Target, an Ig-like domain of human Obscurin-like protein 1: PPVHIVDPREHVFVHAITSECVMLACEVDREDAPVRWYKDGQEVEESDFVVLENEGPHRRLVLPATQPSDGGEFQCVAGDECAYFTVTIT

Starting design, a 78-residue minibinder: SLAGEIRRNKNIIRELAAQMTPLVNKMRAYLGTGSEAEALPGMSPADKKEYKRLKREYKKALKEWFRVVDADVALERQ

Co-folded model of the target and the binder:
Amino acid sequence: PPVHIVDPREHVFVHAITSECVMLACEVDREDAPVRWYKDGQEVEESDFVVLENEGPHRRLVLPATQPSDGGEFQCVAGDECAYFTVTIT
Amino acid sequence: SLAGEIRRNKNIIRELAAQMTPLVNKMRAYLGTGSEAEALPGMSPADKKEYKRLKREYKKALKEWFRVVDADVALERQ
């Protein structure tokens, strides 16, 4: 059965200062639904500084201490649906 | 109260994020532009020890940060 993104339902704009912690969050309608995260069209690779977490229906991408290069166009893709985030780090 | 508990959690989340920032900045200084796998072999024993200490503290704070975020989300759902 198809998965749906419950939240966010609109394009999210995030503005943060260098070093601040940023979390991008999606909620899906099924706890077993996988998602993929993209930044500027490239699938995000998890590291010590780019952390992906699933908890129940929640899907999160966390930048614990941001740099300007962490800014960009992020997407959370669940099935045929996508949530969009524009992140600006100054 | 529920509102008070949510407020307390938000404060803890901010405090943990503030603790993580200097740890990550120091870790990044050891790594330079490379990955951990690229940088570790070139570090002195003293630098490796300090980098690993920073990473332990960072991971501890990050784990607690996620725990409080999850607890707060659960409270907001009530």

The site spanned strands and loops of the target. Binder helix 1 lay against loop residues S19, F49, P64, A65 and Q67. Helix 3 ran from target D48 across a nonpolar patch of C21, M23, V51 and V62 to a charged region containing E27, E53, E55 and R60.

All structures and effects on binding described here were computed, and are plausible estimates rather than measurements.

## Mutant 1: M20L

M20L in the binder was expected to lower affinity for the target. Methionine and leucine both rested against target P64 from helix 1, and binder R28 gained a hydrogen bond to target Q67. These contacts did not explain the decline. The starting design remained the current lead.

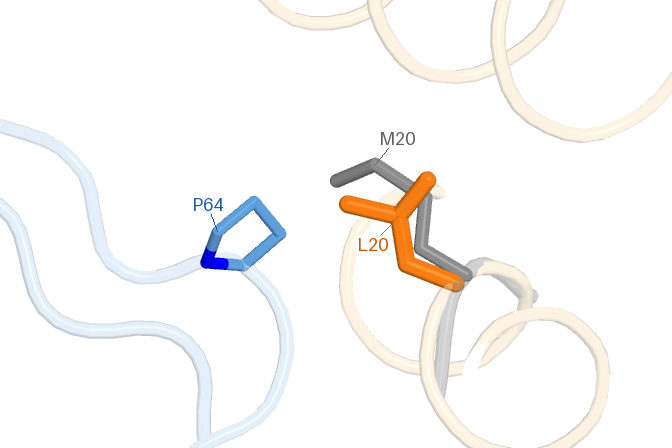
M20L beside target P64, with the old side chain gray, the new one orange and target residues blue. Only one of the repeated predictions is pictured each time, with dashes for its possible hydrogen bonds; the text follows the consensus of the predictions, so the two can differ.

## Mutant 2: D70N

When D70N was made in the binder, predicted binding went up slightly. The helix 3 aspartate had formed a salt bridge with target R60, but sat near the like charges of target E53 and E55. Asparagine hydrogen-bonded to E53 and R60 while still touching E55. The neutral amide probably relieved repulsion without giving up polar contact. This mutant became the current lead.

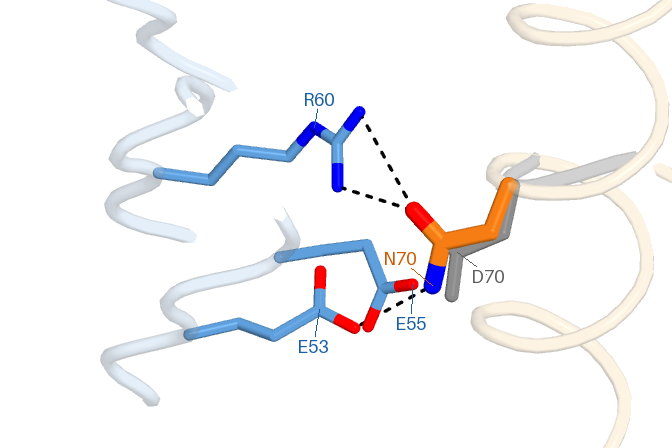
D70N with target E53, E55 and R60.

## Mutant 3: V24I and Y58R

For V24I with Y58R, the prediction was weaker binding. On helix 1, isoleucine kept valine's contacts with target F49 and A65 and added P64. On helix 3, arginine formed a salt bridge with target D48, giving up tyrosine's hold on P64 and the D48 backbone. Binder K59 lost its own bridge to D48, and binder V73 parted from target H58. This mutant alone could not show which edit was costly, and neither was kept.

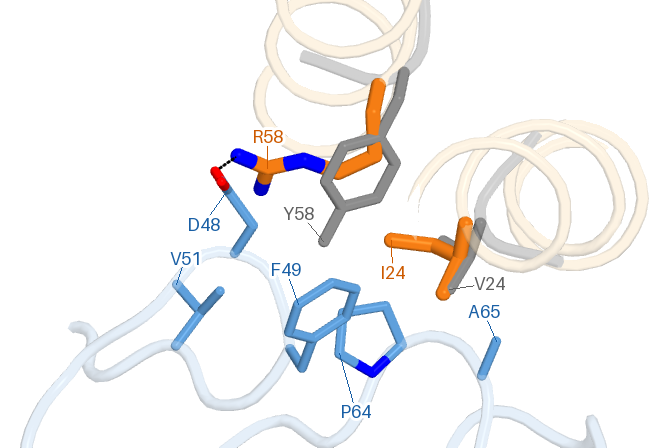
V24I and Y58R with target D48, F49, V51, P64 and A65.

## Mutant 4: T21W

With T21W, the modelled association seemed to deteriorate. Threonine on helix 1 had touched target S19 and hydrogen-bonded to its backbone. Tryptophan spread over target T18, S19 and A65 but lacked that bond. The large ring may have fitted these loops poorly despite its wider reach, and the edit was dropped.

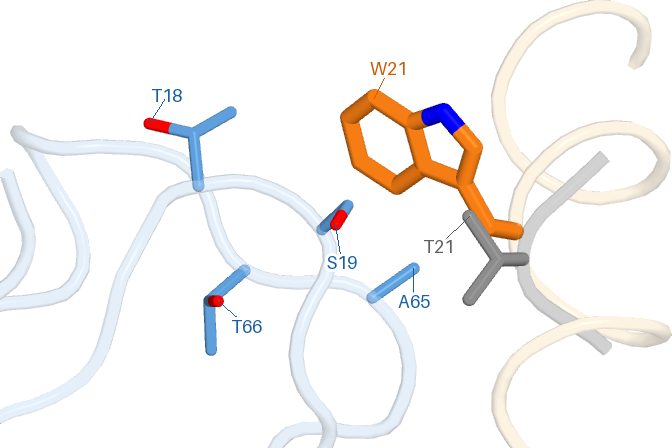
T21W with target T18, S19, A65 and T66.

## Mutant 5: F66K

The F66K edit severely compromised predicted affinity. Phenylalanine on helix 3 had covered target V51, E53 and V62, whereas the lysine mutant could not be placed reliably on the target. The two valines presumably needed a nonpolar partner and offered nothing to offset burying a charge. F66 stayed.

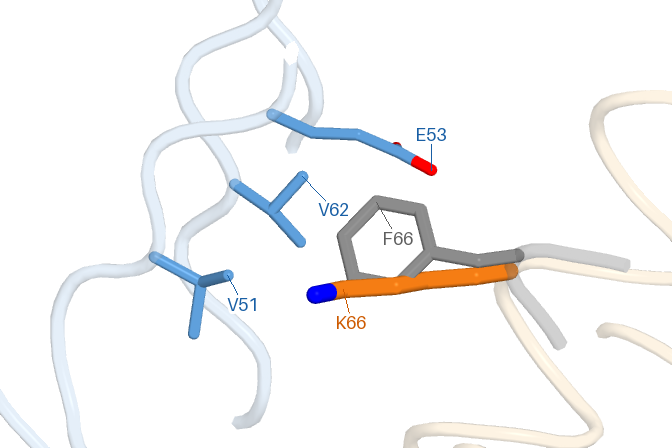
F66K with target V51, E53 and V62.

## Mutant 6: R28S

R28S in the binder was expected to lower affinity sharply. From helix 1, arginine had lain against target F49 and Q67 and hydrogen-bonded to Q67 and the A65 backbone. With serine, the binding arrangement became uncertain, perhaps because so short a side chain could not span these loops. The edit was discarded.

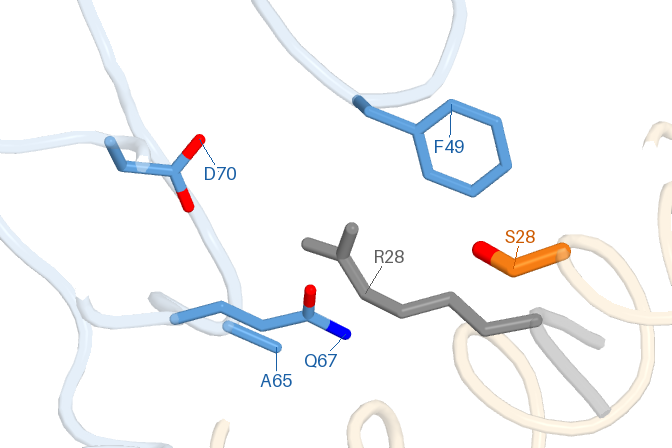
R28S with target F49, A65, Q67 and D70.

## Mutant 7: V24F

When V24F was made, predicted binding fell steeply. Valine had nestled against target F49 and A65, and phenylalanine gave no dependable model of the complex. The ring was probably too large for the space between helix 1 and the target. The current lead kept V24.

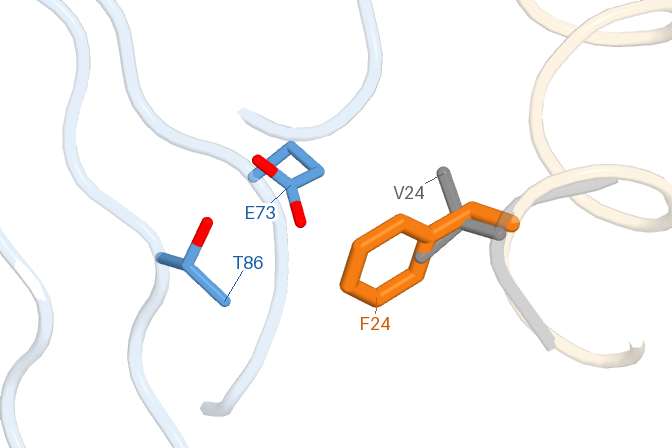
V24F, with the old binder laid onto the new pose and target E73 and T86 drawn.

## Mutant 8: W65L

For W65L, the computed verdict was worse. Tryptophan on helix 3 had stretched across target C21, M23 and V62, while leucine only grazed C21. Although new contacts appeared elsewhere, a smaller nonpolar group apparently could not replace the broad indole on this patch. W65 was retained.

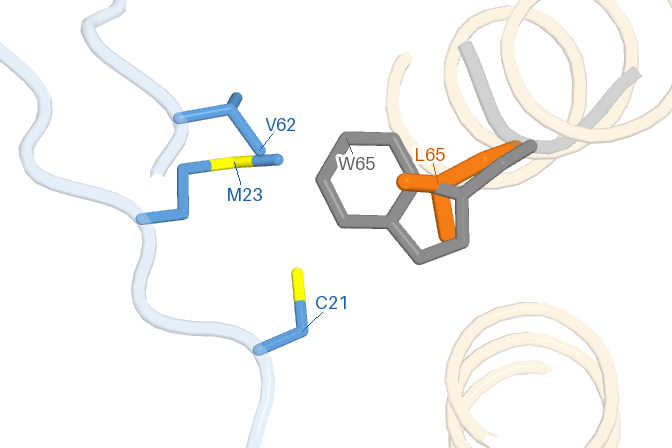
W65L with target C21, M23 and V62.

## Mutant 9: R77Y

With R77Y, the predicted association weakened. Arginine on helix 3 had made a salt bridge with target E27, which tyrosine replaced with a hydrogen bond. Either the missing charge or an awkward fit of the rigid ring could have been responsible. The edit was not carried forward.

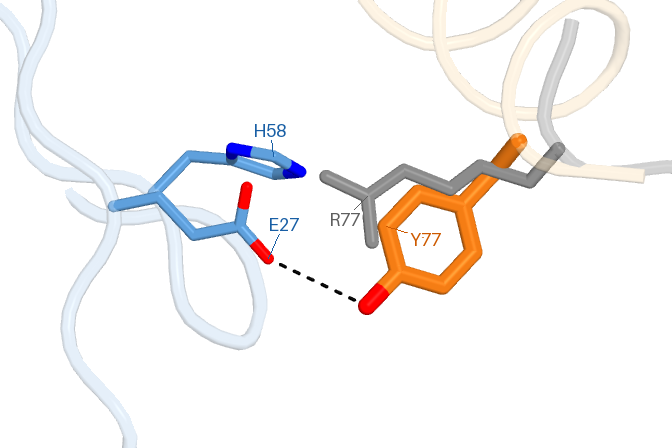
R77Y with target E27 and H58.

## Mutant 10: Y58R

The Y58R edit on its own spared predicted affinity. Arginine again traded tyrosine's contacts with target P64 and the D48 backbone for a salt bridge with D48. Binder K59 lost its bridge, while binder M27 and K55 came to touch D48, so gains and losses may have cancelled. The current lead stood.

By comparison, V24I was the likely liability in mutant 3, suggesting that position 24 had little room for even one more carbon.

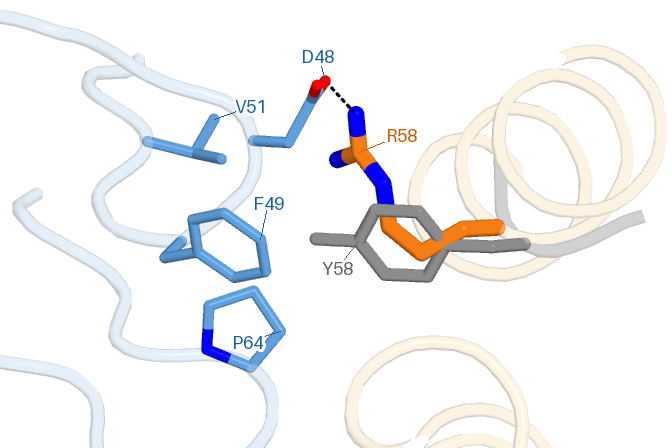
Y58R with target D48, F49, V51 and P64.

## Mutant 11: R28W

R28W in the binder was expected to reduce affinity greatly. Where arginine had engaged target F49, Q67 and the A65 backbone, tryptophan left the binder without a credible placement. As serine had also fared badly, the position seemed to need a long, flexible or positive side chain more than sheer bulk. The edit was set aside.

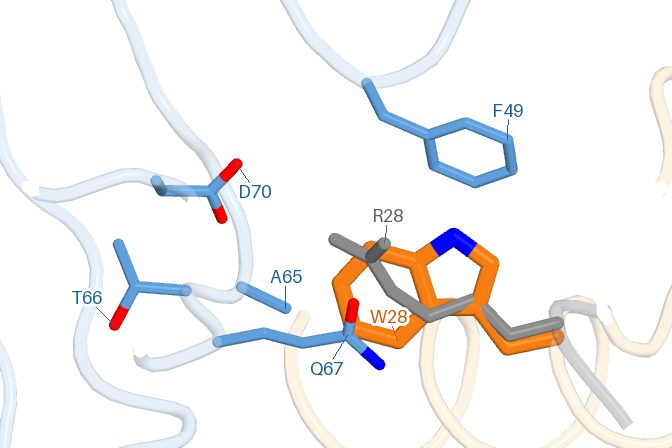
R28W with target F49, A65, T66, Q67 and D70.

## Mutant 12: Y58M

When Y58M was made, predicted binding rose slightly. Methionine stayed against target D48 but lacked tyrosine's backbone hydrogen bond and its contact with target P64. Binder M27 and K55 also met D48, though they had done so with Y58R for no net benefit, so the contacts left the small gain unexplained. This mutant, carrying N70 and M58, became the current lead.

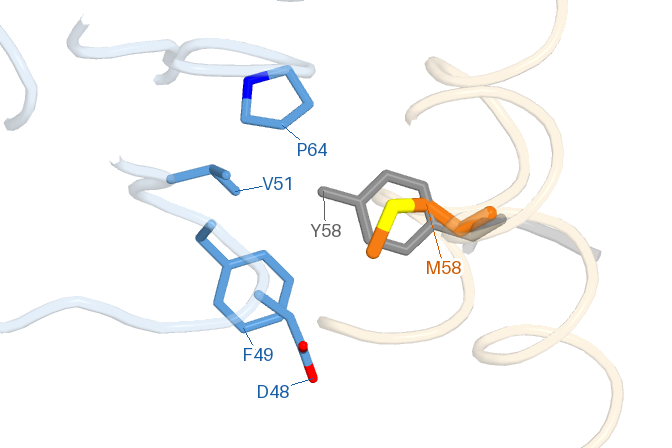
Y58M with target D48, F49, V51 and P64.

## Mutant 13: N70R

For N70R, the prediction was slightly tighter binding. Asparagine's hydrogen bonds to target E53 and R60 gave way to a salt bridge with E53. Contact with target E55 persisted, and binder V69 now touched R60. The progression from negative to neutral to positive at binder position 70 suggested that the two glutamates mattered more there than the nearby arginine. R70 joined the current lead.

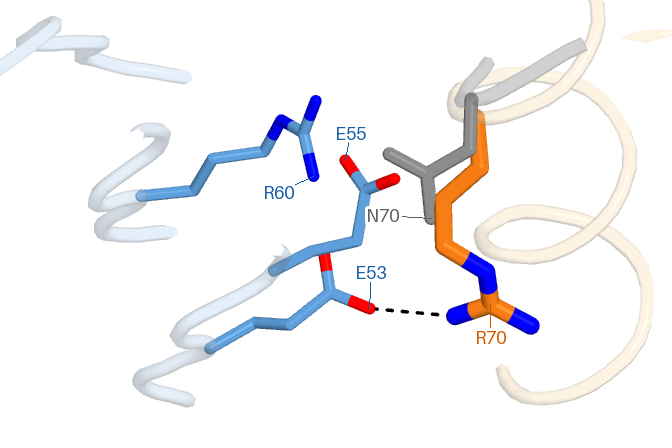
N70R with target E53, E55 and R60.

## Mutant 14: T21A and M58Y

With T21A and M58Y together, the modelled association seemed to improve. Alanine gave up threonine's hydrogen bond and only brushed target S19 and A65. The restored tyrosine bonded to the target D48 backbone and lay against D48, F49 and P64, where methionine had reached only D48. Binder M20 gained contact with P64, while losses elsewhere included the salt bridge from binder R28 to target D70.

A smaller residue at 21 may have let helix 1 settle more comfortably, and tyrosine offered broader packing, but neither edit was tested alone in this background. Both entered the current lead.

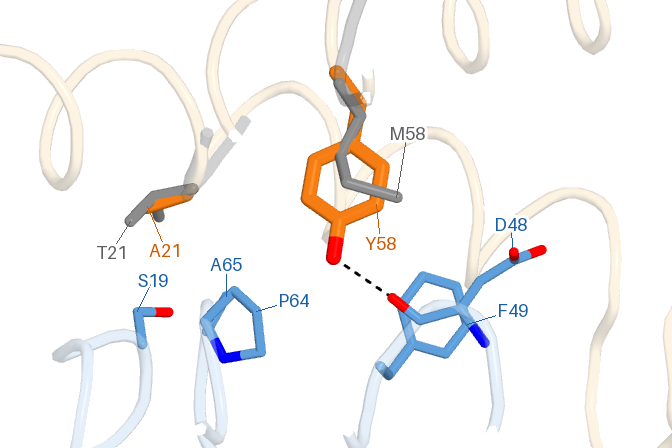
T21A and M58Y with target S19, D48, F49, P64 and A65.

## Mutant 15: F66R

The F66R edit drastically reduced predicted affinity. Phenylalanine had sat on target V51, E53 and V62, and without it no trustworthy complex emerged. Like lysine, arginine might in principle have paired with E53, but covering the valines appeared to matter far more. The edit was rejected.

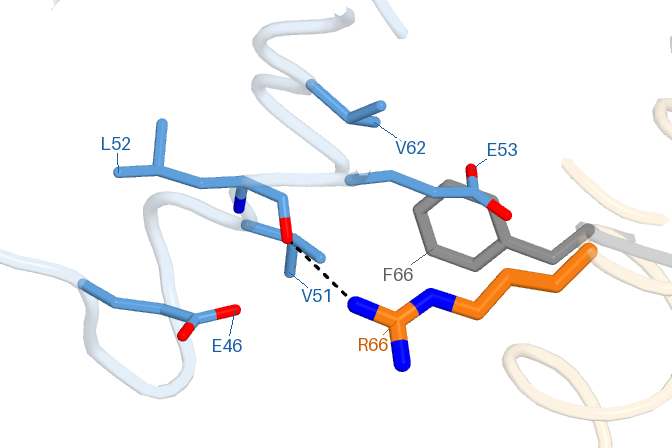
F66R with target E46, V51, L52, E53 and V62.

## Mutant 16: R28K

R28K in the binder was expected to leave affinity essentially intact. Lysine kept the contact with target F49 but not those with Q67 or the A65 backbone, and binder N25 lost a hydrogen bond to target S19. Unlike serine and tryptophan, lysine preserved a flexible chain with a positive tip, which apparently sufficed. The current lead was unchanged.

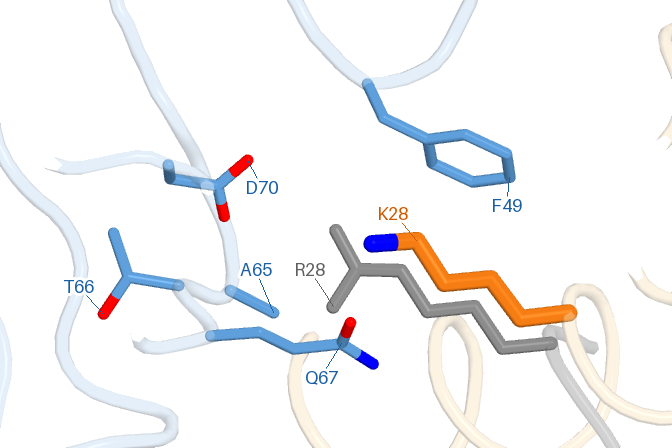
R28K with target F49, A65, T66, Q67 and D70.

## Mutant 17: R77Q

When R77Q was made, predicted binding stayed about level. Glutamine lost the salt bridge to target E27 and merely skimmed E27 and H58. The bridge therefore looked dispensable, and the earlier cost of tyrosine more likely came from its ring than from the missing charge. The current lead kept R77.

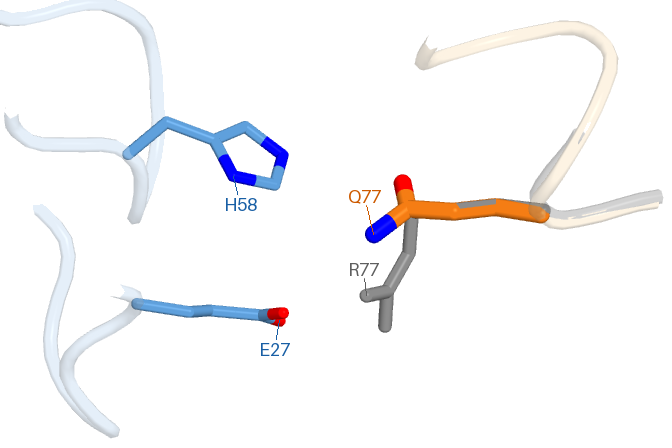
R77Q with target E27 and H58.

## Mutant 18: R28K and R77Q

For R28K with R77Q, the computed verdict was no appreciable difference. As in the single mutants, binder K28 held only target F49, and binder Q77 made glancing contact in place of the bridge to target E27. Giving up both sets of polar contacts exposed no hidden cost, but neither edit was adopted.

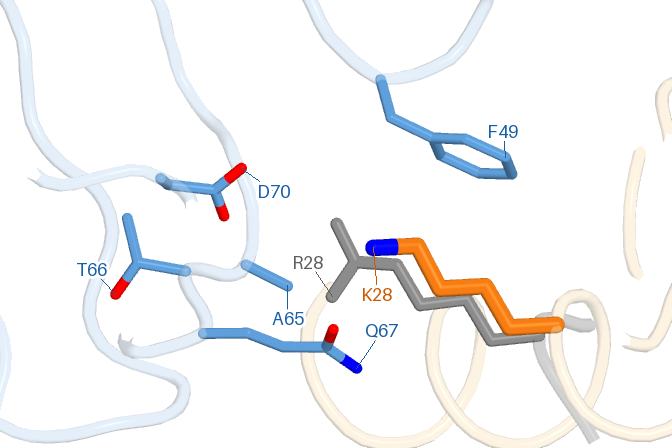
R28K in the double mutant, with target F49, A65, T66, Q67 and D70.

## The final design

The best design overall was mutant 14, predicted to bind far better than the start. Because position 58 had returned to tyrosine, its only net edits were T21A and D70R.

Final sequence: SLAGEIRRNKNIIRELAAQMAPLVNKMRAYLGTGSEAEALPGMSPADKKEYKRLKREYKKALKEWFRVVRADVALERQ

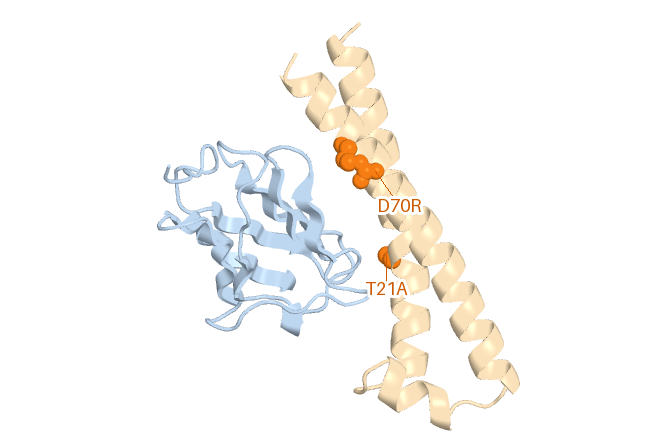
The final complex, with the target pale blue, the binder pale orange and the side chains changed by T21A and D70R as orange spheres.

## What the target wanted from a binder

The predictions favored a closely fitted nonpolar core, with binder W65 and F66 over the target's C21, M23, V51 and V62 patch and a compact V24 against target F49 and A65. Binder position 28 needed a long, positive side chain, either arginine or lysine, beside F49.

Around that core, they leaned toward arginine at binder position 70, facing target E53 and E55, and preferred methionine to leucine at 20. Alanine at 21 did well together with tyrosine at 58, although 58 also accepted methionine or arginine. Either arginine or glutamine served at 77.

The binder changes to avoid were a positive charge at 66, serine or tryptophan at 28, added bulk at 24, a smaller side chain at 65, and aromatic rings at 21 or 77.